# Shaping a minibinder against WcaF

The target is WcaF, a putative acyl transferase from Pseudomonadota, and the sequence used here may represent just one domain of it. The binding site is a stretch of short strands and loops near the start of that sequence, where hydrophobic side chains lie among polar ones and backbone groups are available for hydrogen bonding.

Target sequence: MGDDAVLYTLGDITIGAHAVISQKSYLCTGSHDYASQHFDINATPIVVGAKCWLATDVFVAPGVTIGDGTVVGARSSVFKSLPANVVCRGNPAVVTRERVEKVTP

Starting binder, 83 residues: SANRLRVRLPGARVRLRFAGAVSIRTVINVIASALGGSDEAYRAVRALFRRNPDLLDRARRERGVTETVTANGRTYVIEFRPD

Predicted complex (target, then binder):
Amino acid sequence: MGDDAVLYTLGDITIGAHAVISQKSYLCTGSHDYASQHFDINATPIVVGAKCWLATDVFVAPGVTIGDGTVVGARSSVFKSLPANVVCRGNPAVVTRERVEKVTP
Amino acid sequence: SANRLRVRLPGARVRLRFAGAVSIRTVINVIASALGGSDEAYRAVRALFRRNPDLLDRARRERGVTETVTANGRTYVIEFRPD
Repeated sequence: MGDDAVLYTLGDITIGAHAVISQKSYLCTGSHDYASQHFDINATPIVVGAKCWLATDVFVAPGVTIGDGTVVGARSSVFKSLPANVVCRGNPAVVTRERVEKVTP
Repeated sequence: SANRLRVRLPGARVRLRFAGAVSIRTVINVIASALGGSDEAYRAVRALFRRNPDLLDRARRERGVTETVTANGRTYVIEFRPD
């Protein structure tokens, strides 16, 4: 191949200790859907804090930071950064309660 | 050669920074998501870890490793960087 295609950069993803990110969750750093013709190559990093639990089929928008210990319910869409130690759900995801600290193995 | 000029651009690259206490399953889910979250992306990332079951440990020993994955007609460079 002599010609380089237009390449895009996916952003950095950081996951903290003991974070669980369940299957079908979609962490969108801005560039992975490049198959669409109109593409922004500026990637924005995603940070998932320590001890977070993202349930099945959670969407996370570019540039979002999820604070330590936060739980995101299944099928939620996170468009804005979330504070630590809360439970969030919905589309868009909103804080529904503070997380009660539990002993985990 | 002018007819063979290659322009180096930022490529399809994913950098995962991870703490030592994360499961391979979580890492697979994160990387496959970053590659678009298709069934093909999941299969390709699972295959990478099948071929390299010690990949995260190697990344810790070597202070990072880089692997390539092809999915959805694209080749991705994946950098695994321990915290």

Nothing here was measured in an experiment: the structures and the effects on binding are all computational predictions.

In the starting design, the binder's first strand pairs with the target backbone at Leu10, Ile13 and Ile15. Its first helix lies along the target from Ile21 to Leu27, and Tyr42 of its second helix reaches target Gln23 and Lys24. Each variant carries one change, chosen by a script, and is compared with the running best, the most favorable design up to that point.

## The first strand, its loops and the neighboring helix

The change P10I replaces binder Pro10, which sits in the loop before the first strand and has no consistent contact with the target. By the prediction, P10I probably impairs binding, and it is set aside. The new isoleucine only grazes target Tyr8 and Thr9, and the binder shifts. Binder Leu5 and Arg6 find contacts, but Arg15 loses its packing and salt bridge with target Asp12 and its backbone hydrogen bond with Ile13. Proline restricts the backbone, so it may help to position the strand that follows.

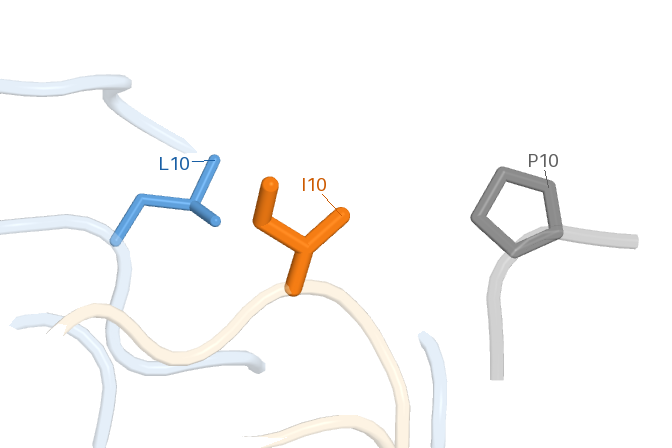
P10I near target Leu10, with the old binder laid onto the new pose, the old side chain in gray, the new one in orange and the target residue in blue. Throughout, dashed lines are the polar contacts of just the one model drawn; the text goes by what most predictions agree on, which may be fewer bonds.

In the loop after the strand, binder Val22 rests against target Ile15, and V22A trims its side chain to a methyl group. Introduced into this binder, V22A is a predicted setback for binding, so valine stays. Alanine makes no lasting contact. Binder Phe18 also leaves target Ile15, and the hydrogen bonds from binder Ala21 to target His18 and from binder Ser33 to target Leu27 disappear. Valine's branched side chain seems to anchor this loop.

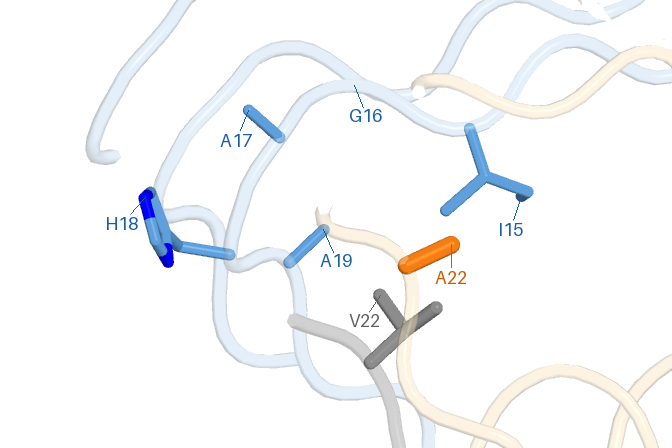
V22A beside the target segment from Ile15 to Ala19.

The change V30D puts an aspartate in the first helix, where binder Val30 touches target Ile13 and Ile21. Within this binding region, V30D is computed to disfavor binding strongly, and it is discarded. The variant cannot be placed reliably on the target, so its contacts are unknown. A likely cause is the cost of stripping water from a charged carboxylate and burying it against isoleucines that cannot compensate.

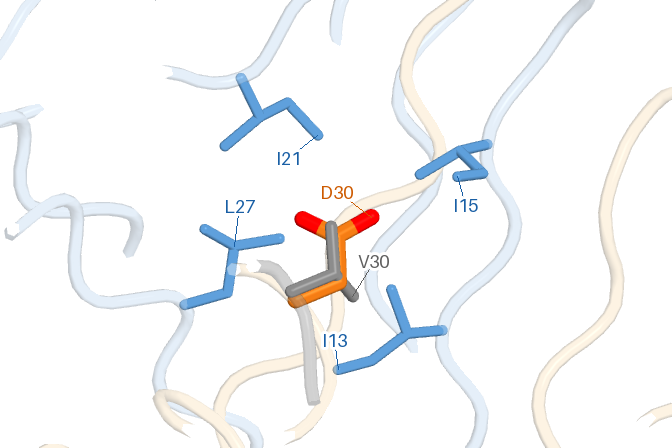
V30D laid onto the earlier design's pose, with target Ile13, Ile15, Ile21 and Leu27.

Binder Leu16, in the first strand, lies against target Ile13 and Ile15, and L16W exchanges it for the much larger tryptophan. The predicted direction for binding is downward, and leucine is retained. Tryptophan touches target Thr9 and Ile13 but not Ile15, and the pose moves. Binder Val14 gains target Thr9, while binder Val30 loses target Ile13 and binder Ser33 loses its hydrogen bond to target Leu27. The indole ring, although hydrophobic, appears too bulky for this space.

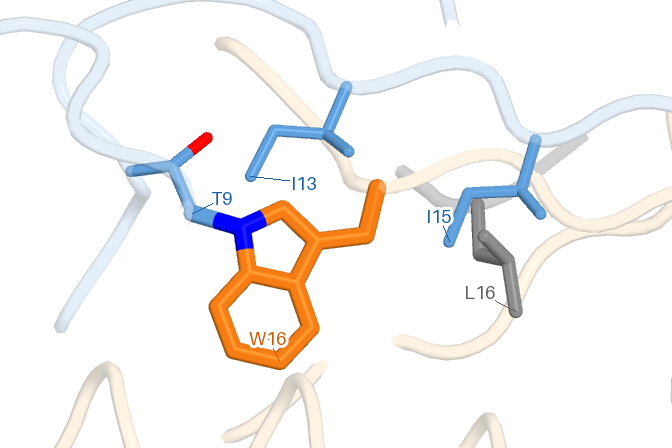
L16W with target Thr9, Ile13 and Ile15.

With P10S, binder Pro10, still without a steady partner on the target, becomes a small polar serine. In this variant, the bond with the target is predicted to be far weaker than in the running best, which remains the starting design. No dependable pose emerges to explain the result. Since both a hydrophobic and a polar replacement fare worse, the useful property may be the rigidity of the proline ring.

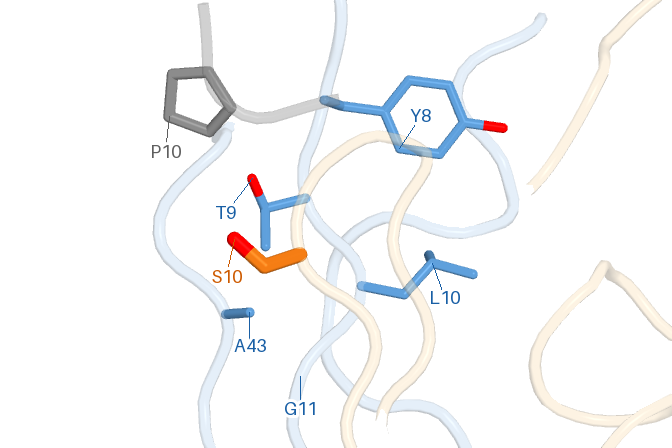
P10S laid onto the earlier design's pose, with target Tyr8, Thr9, Leu10, Gly11 and Ala43.

## The periphery around the third strand

The change N72D turns an amide into a negatively charged carboxylate at binder Asn72, a loop residue with no regular target contact. Once N72D is made, the modelled interaction with the target is strengthened, and this variant becomes the running best. Asp72 has no regular contact either. Elsewhere, binder Phe18, Ser33 and Tyr42 lose contacts with target Ile15, Leu27 and Gln23, respectively. The contacts do not explain the gain.

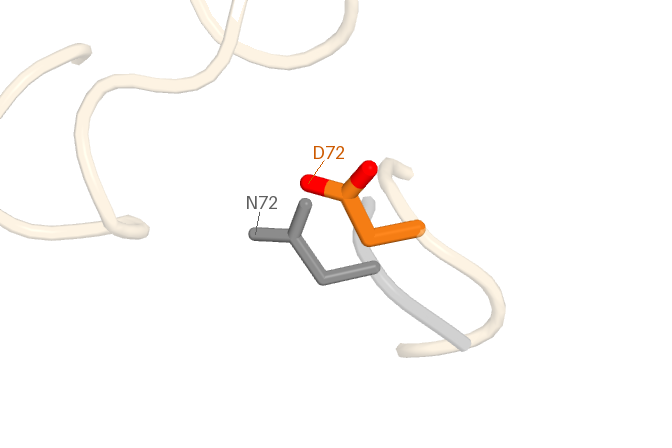
N72D, with no target residue close enough to be drawn.

Binder Arg81 lies in the third strand, also without a steady target contact, and R81A removes its charge and most of its length. According to the computation, R81A probably impairs binding, so arginine is kept. Alanine likewise stays clear of the target, but the pose shifts and binder Thr26 gains a hydrogen bond to the backbone of target Ala19. Nothing in these contacts accounts for the decline, which may arise indirectly through the binder's fold or charge.

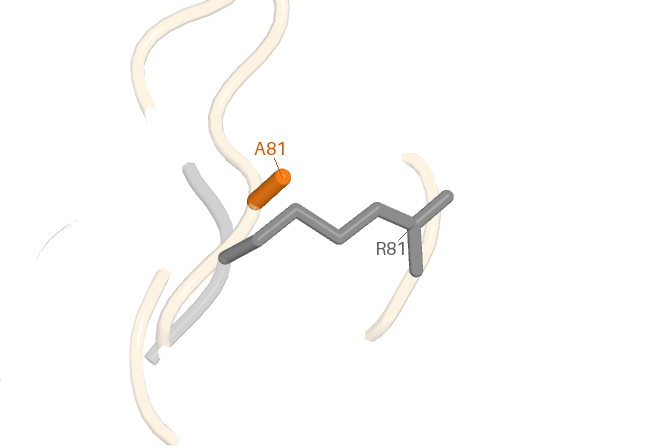
R81A, with no target residue near enough to appear.

## The strand opposite target Asp12

Binder Arg15 lies against target Asp12, forms a salt bridge with it and pairs through its backbone with target Ile13. The change R15K substitutes lysine. Introduced into this binder, it is predicted to be neutral for binding, and the running best keeps arginine. Lysine makes the same contacts, while a shift in pose restores those of binder Ser33 with target Leu27 and binder Tyr42 with target Gln23. Either long, positively charged side chain seems able to serve the aspartate.

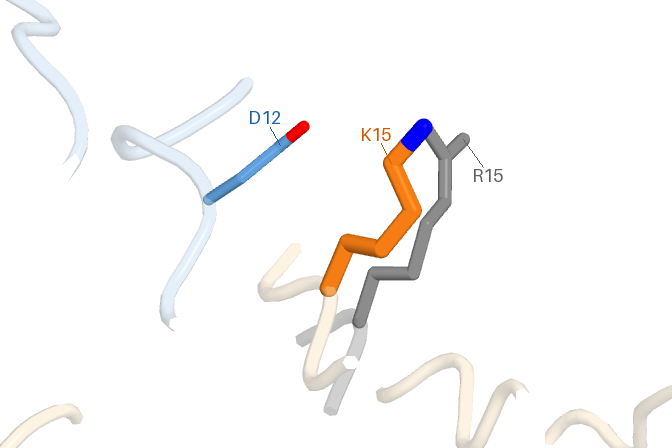
R15K opposite target Asp12.

The change R15Y replaces the same arginine, the partner of target Asp12, with an uncharged aromatic residue. At this point in the binding region, R15Y is expected to disfavor binding, and it is not adopted. Tyrosine still touches Asp12 and keeps the backbone pairing, but the salt bridge is gone. As the binder shifts, its Leu16 loses target Ile15 and its Tyr42 regains target Gln23. Taken with the lysine variant, this suggests that the positive charge matters more than simply covering the aspartate.

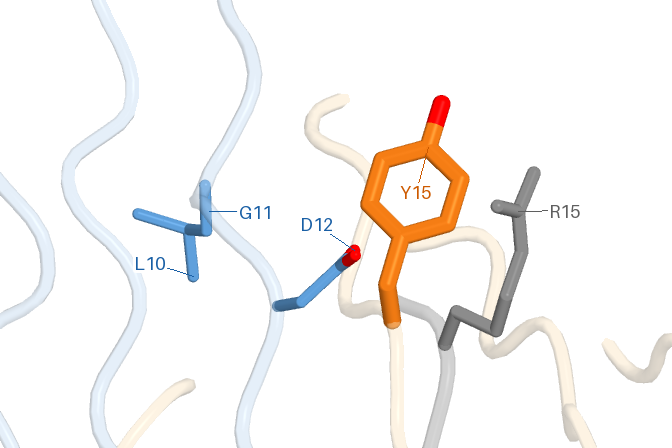
R15Y with target Leu10, Gly11 and Asp12.

## The first helix and the loop beyond it

Binder Gly37, in the loop between the first two helices, has no side chain and no stable contact with the target. The change G37L places a leucine there. The predicted direction for binding is sharply upward, and the running best now carries both G37L and N72D. Leucine settles against target Lys24 and Tyr26, whose hydrocarbon stem and aromatic ring can offer it a nonpolar surface.

The pose also adjusts. Binder Gly11 and Arg13 form backbone hydrogen bonds with target Tyr8, and Arg13 meets target Leu7, while binder Ala12, Ala19 and Ala21 give up packing against target Tyr8, Ala17 and His18, respectively. The gain plausibly reflects both the new hydrophobic contact and the longer strand pairing.

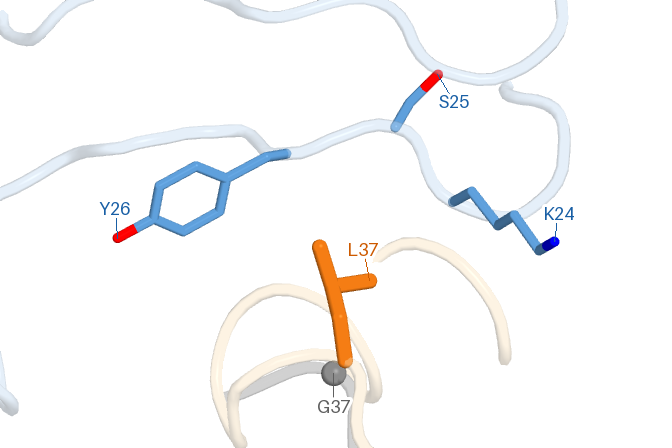
G37L with target Lys24, Ser25 and Tyr26.

In the first helix, binder Ser33 touches target Tyr26 and hydrogen-bonds to the backbone of Leu27. In the S33F variant, the computed bond with the target is far weaker than in the running best, so serine stays. Phenylalanine contacts target Ile13, Tyr26 and Leu27, but its side chain cannot make the hydrogen bond. The binder shifts, and although its Tyr42 engages target Gln23, the contacts that Gly11 and Arg13 had gained around target Leu7 and Tyr8 are lost. Extra local packing apparently comes at the expense of the fit along the strand.

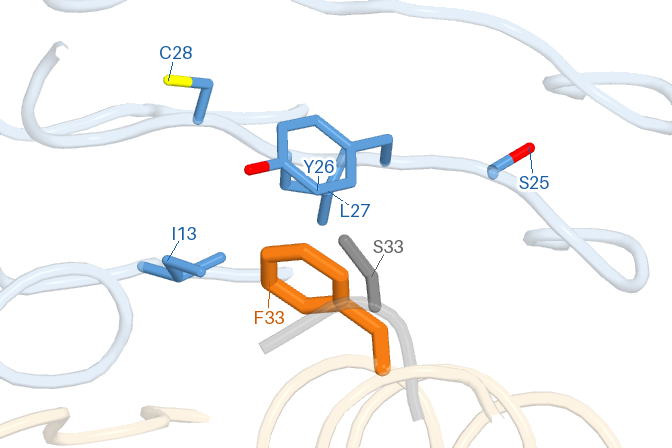
S33F with target Ile13 and the segment from Ser25 to Cys28.

Earlier in the helix, binder Thr26 hydrogen-bonds to the backbone of target Ala19 and Ile21 and also leans against Ile21. The change T26F substitutes phenylalanine. Once it is made, the predicted interaction is severely undermined, and the variant is dropped. No trustworthy pose is found. The missing hydroxyl, the bulk of the ring or both could be responsible.

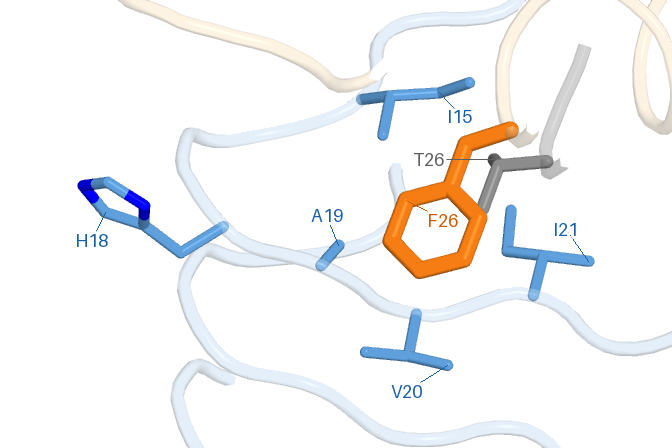
T26F laid beside target Ile15, His18, Ala19, Val20 and Ile21.

## Across the strands and the helix face

Binder Arg17, in the first strand, forms a salt bridge with target Asp12, lies against Thr14 and pairs with the backbone of Ile13 and Ile15. The change R17S shortens it to an uncharged serine. The prediction is that R17S probably impairs binding greatly, and arginine is retained. Serine preserves the backbone pairing and the Thr14 contact but loses the salt bridge. Binder Gly11 and Phe18 also let go of target Tyr8 and Ile15, while binder Ala19 and Tyr42 pick up target Ala17 and Gln23. As at binder position 15, a positive charge within reach of Asp12 appears important.

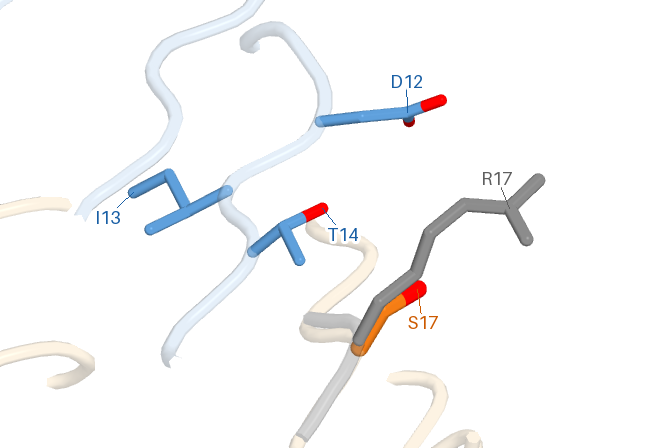
R17S with target Asp12, Ile13 and Thr14.

The change T26L puts leucine in place of binder Thr26, the hydrogen-bonding partner of target Ala19 and Ile21. Introduced into this binder, T26L is a large predicted setback, and threonine remains. The variant has no reliable placement on the target. Leucine and phenylalanine are both larger than threonine and both lack its hydroxyl, so the position seems to need a compact hydrogen-bonding residue, although these variants cannot separate size from polarity.

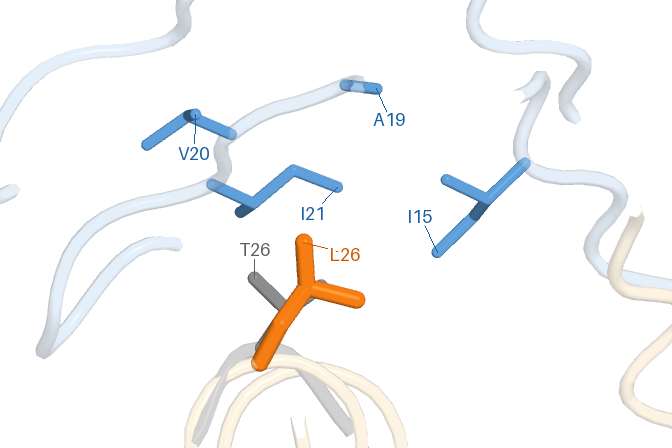
T26L with target Ile15, Ala19, Val20 and Ile21.

Binder Tyr76, in the third strand, makes no sustained contact with the target, and Y76A removes its ring. In this part of the binder, Y76A is modelled as disfavoring binding, and it is not carried forward. Alanine makes no such contact either, yet binder Gly11, Arg13 and Phe18 lose contacts with target Tyr8, Leu7 and Ile15, respectively. The tyrosine may support the fold that presents the first strand.

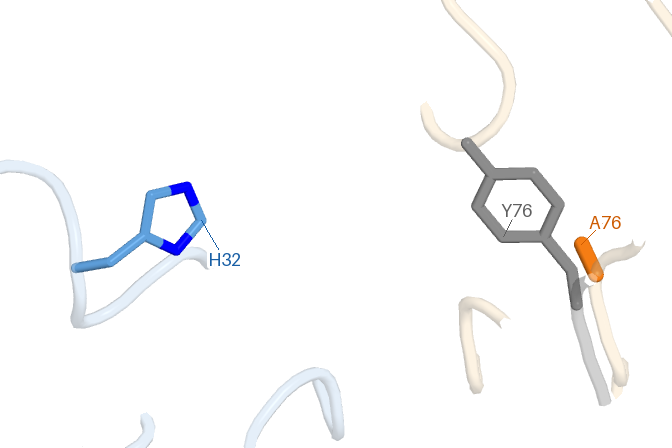
Y76A with target His32.

The change S33N brings a longer polar side chain to binder Ser33, which touches target Tyr26 and bonds to the backbone of Leu27. The computed direction for binding is steeply downward, and serine is kept. Asparagine instead lies against target Lys24 and Ser25 and bonds to the backbone of Ser25. Binder Arg13 loses target Leu7, and binder Thr26 loses its hydrogen bond to target Ala19. Both replacements at position 33 add bulk and forfeit the Leu27 hydrogen bond, which suggests that serine's small size and exact reach matter more than polarity alone.

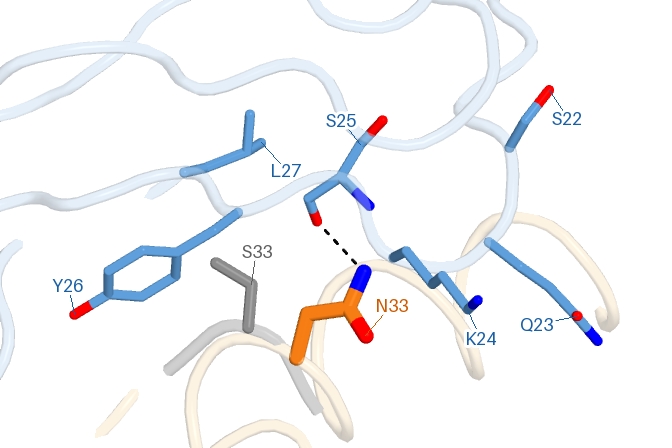
S33N beside the target segment from Ser22 to Leu27.

## The interface as a whole

The best design overall carries G37L and N72D. It is predicted to bind far better than the starting design, and its interface is modelled with confidence.

Final binder sequence: SANRLRVRLPGARVRLRFAGAVSIRTVINVIASALGLSDEAYRAVRALFRRNPDLLDRARRERGVTETVTADGRTYVIEFRPD

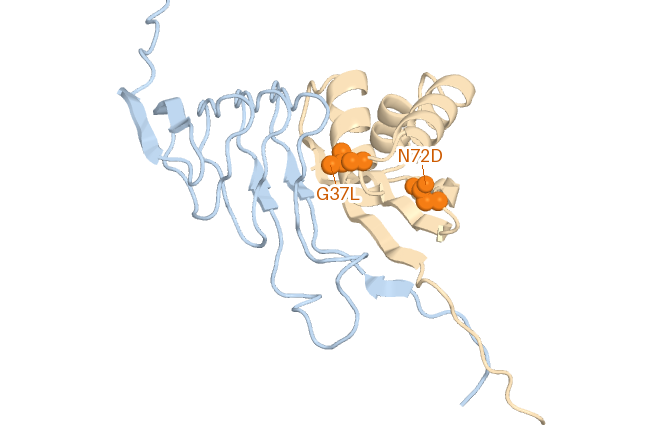
The whole final complex, with the target in pale blue, the binder in pale orange and the side chains changed by G37L and N72D as orange spheres.

The predictions favor a binder whose first strand, from Gly11 to Ala19, pairs with the target backbone between Val6 and Ile15. Positive side chains at binder positions 15 and 17 suit target Asp12, with arginine or lysine serving at 15 and arginine at 17. Medium-sized hydrophobic residues, binder Leu16, Val22 and Val30, cover the patch formed by target Ile13, Ile15, Ile21 and Leu27. Along the helix, the small hydroxyl-bearing side chains of binder Thr26 and Ser33 reach the target backbone, and beyond it a leucine at 37 covers target Lys24 and Tyr26.

The predictions also favor keeping binder Pro10, which rests against target Tyr8 in the final design, along with binder Asp72, Tyr76 and Arg81, whose contributions appear indirect. They argue against burying a charge at binder position 30, shrinking the side chain at 22, placing bulkier residues at 16, 26 or 33, and removing either positive charge that faces target Asp12.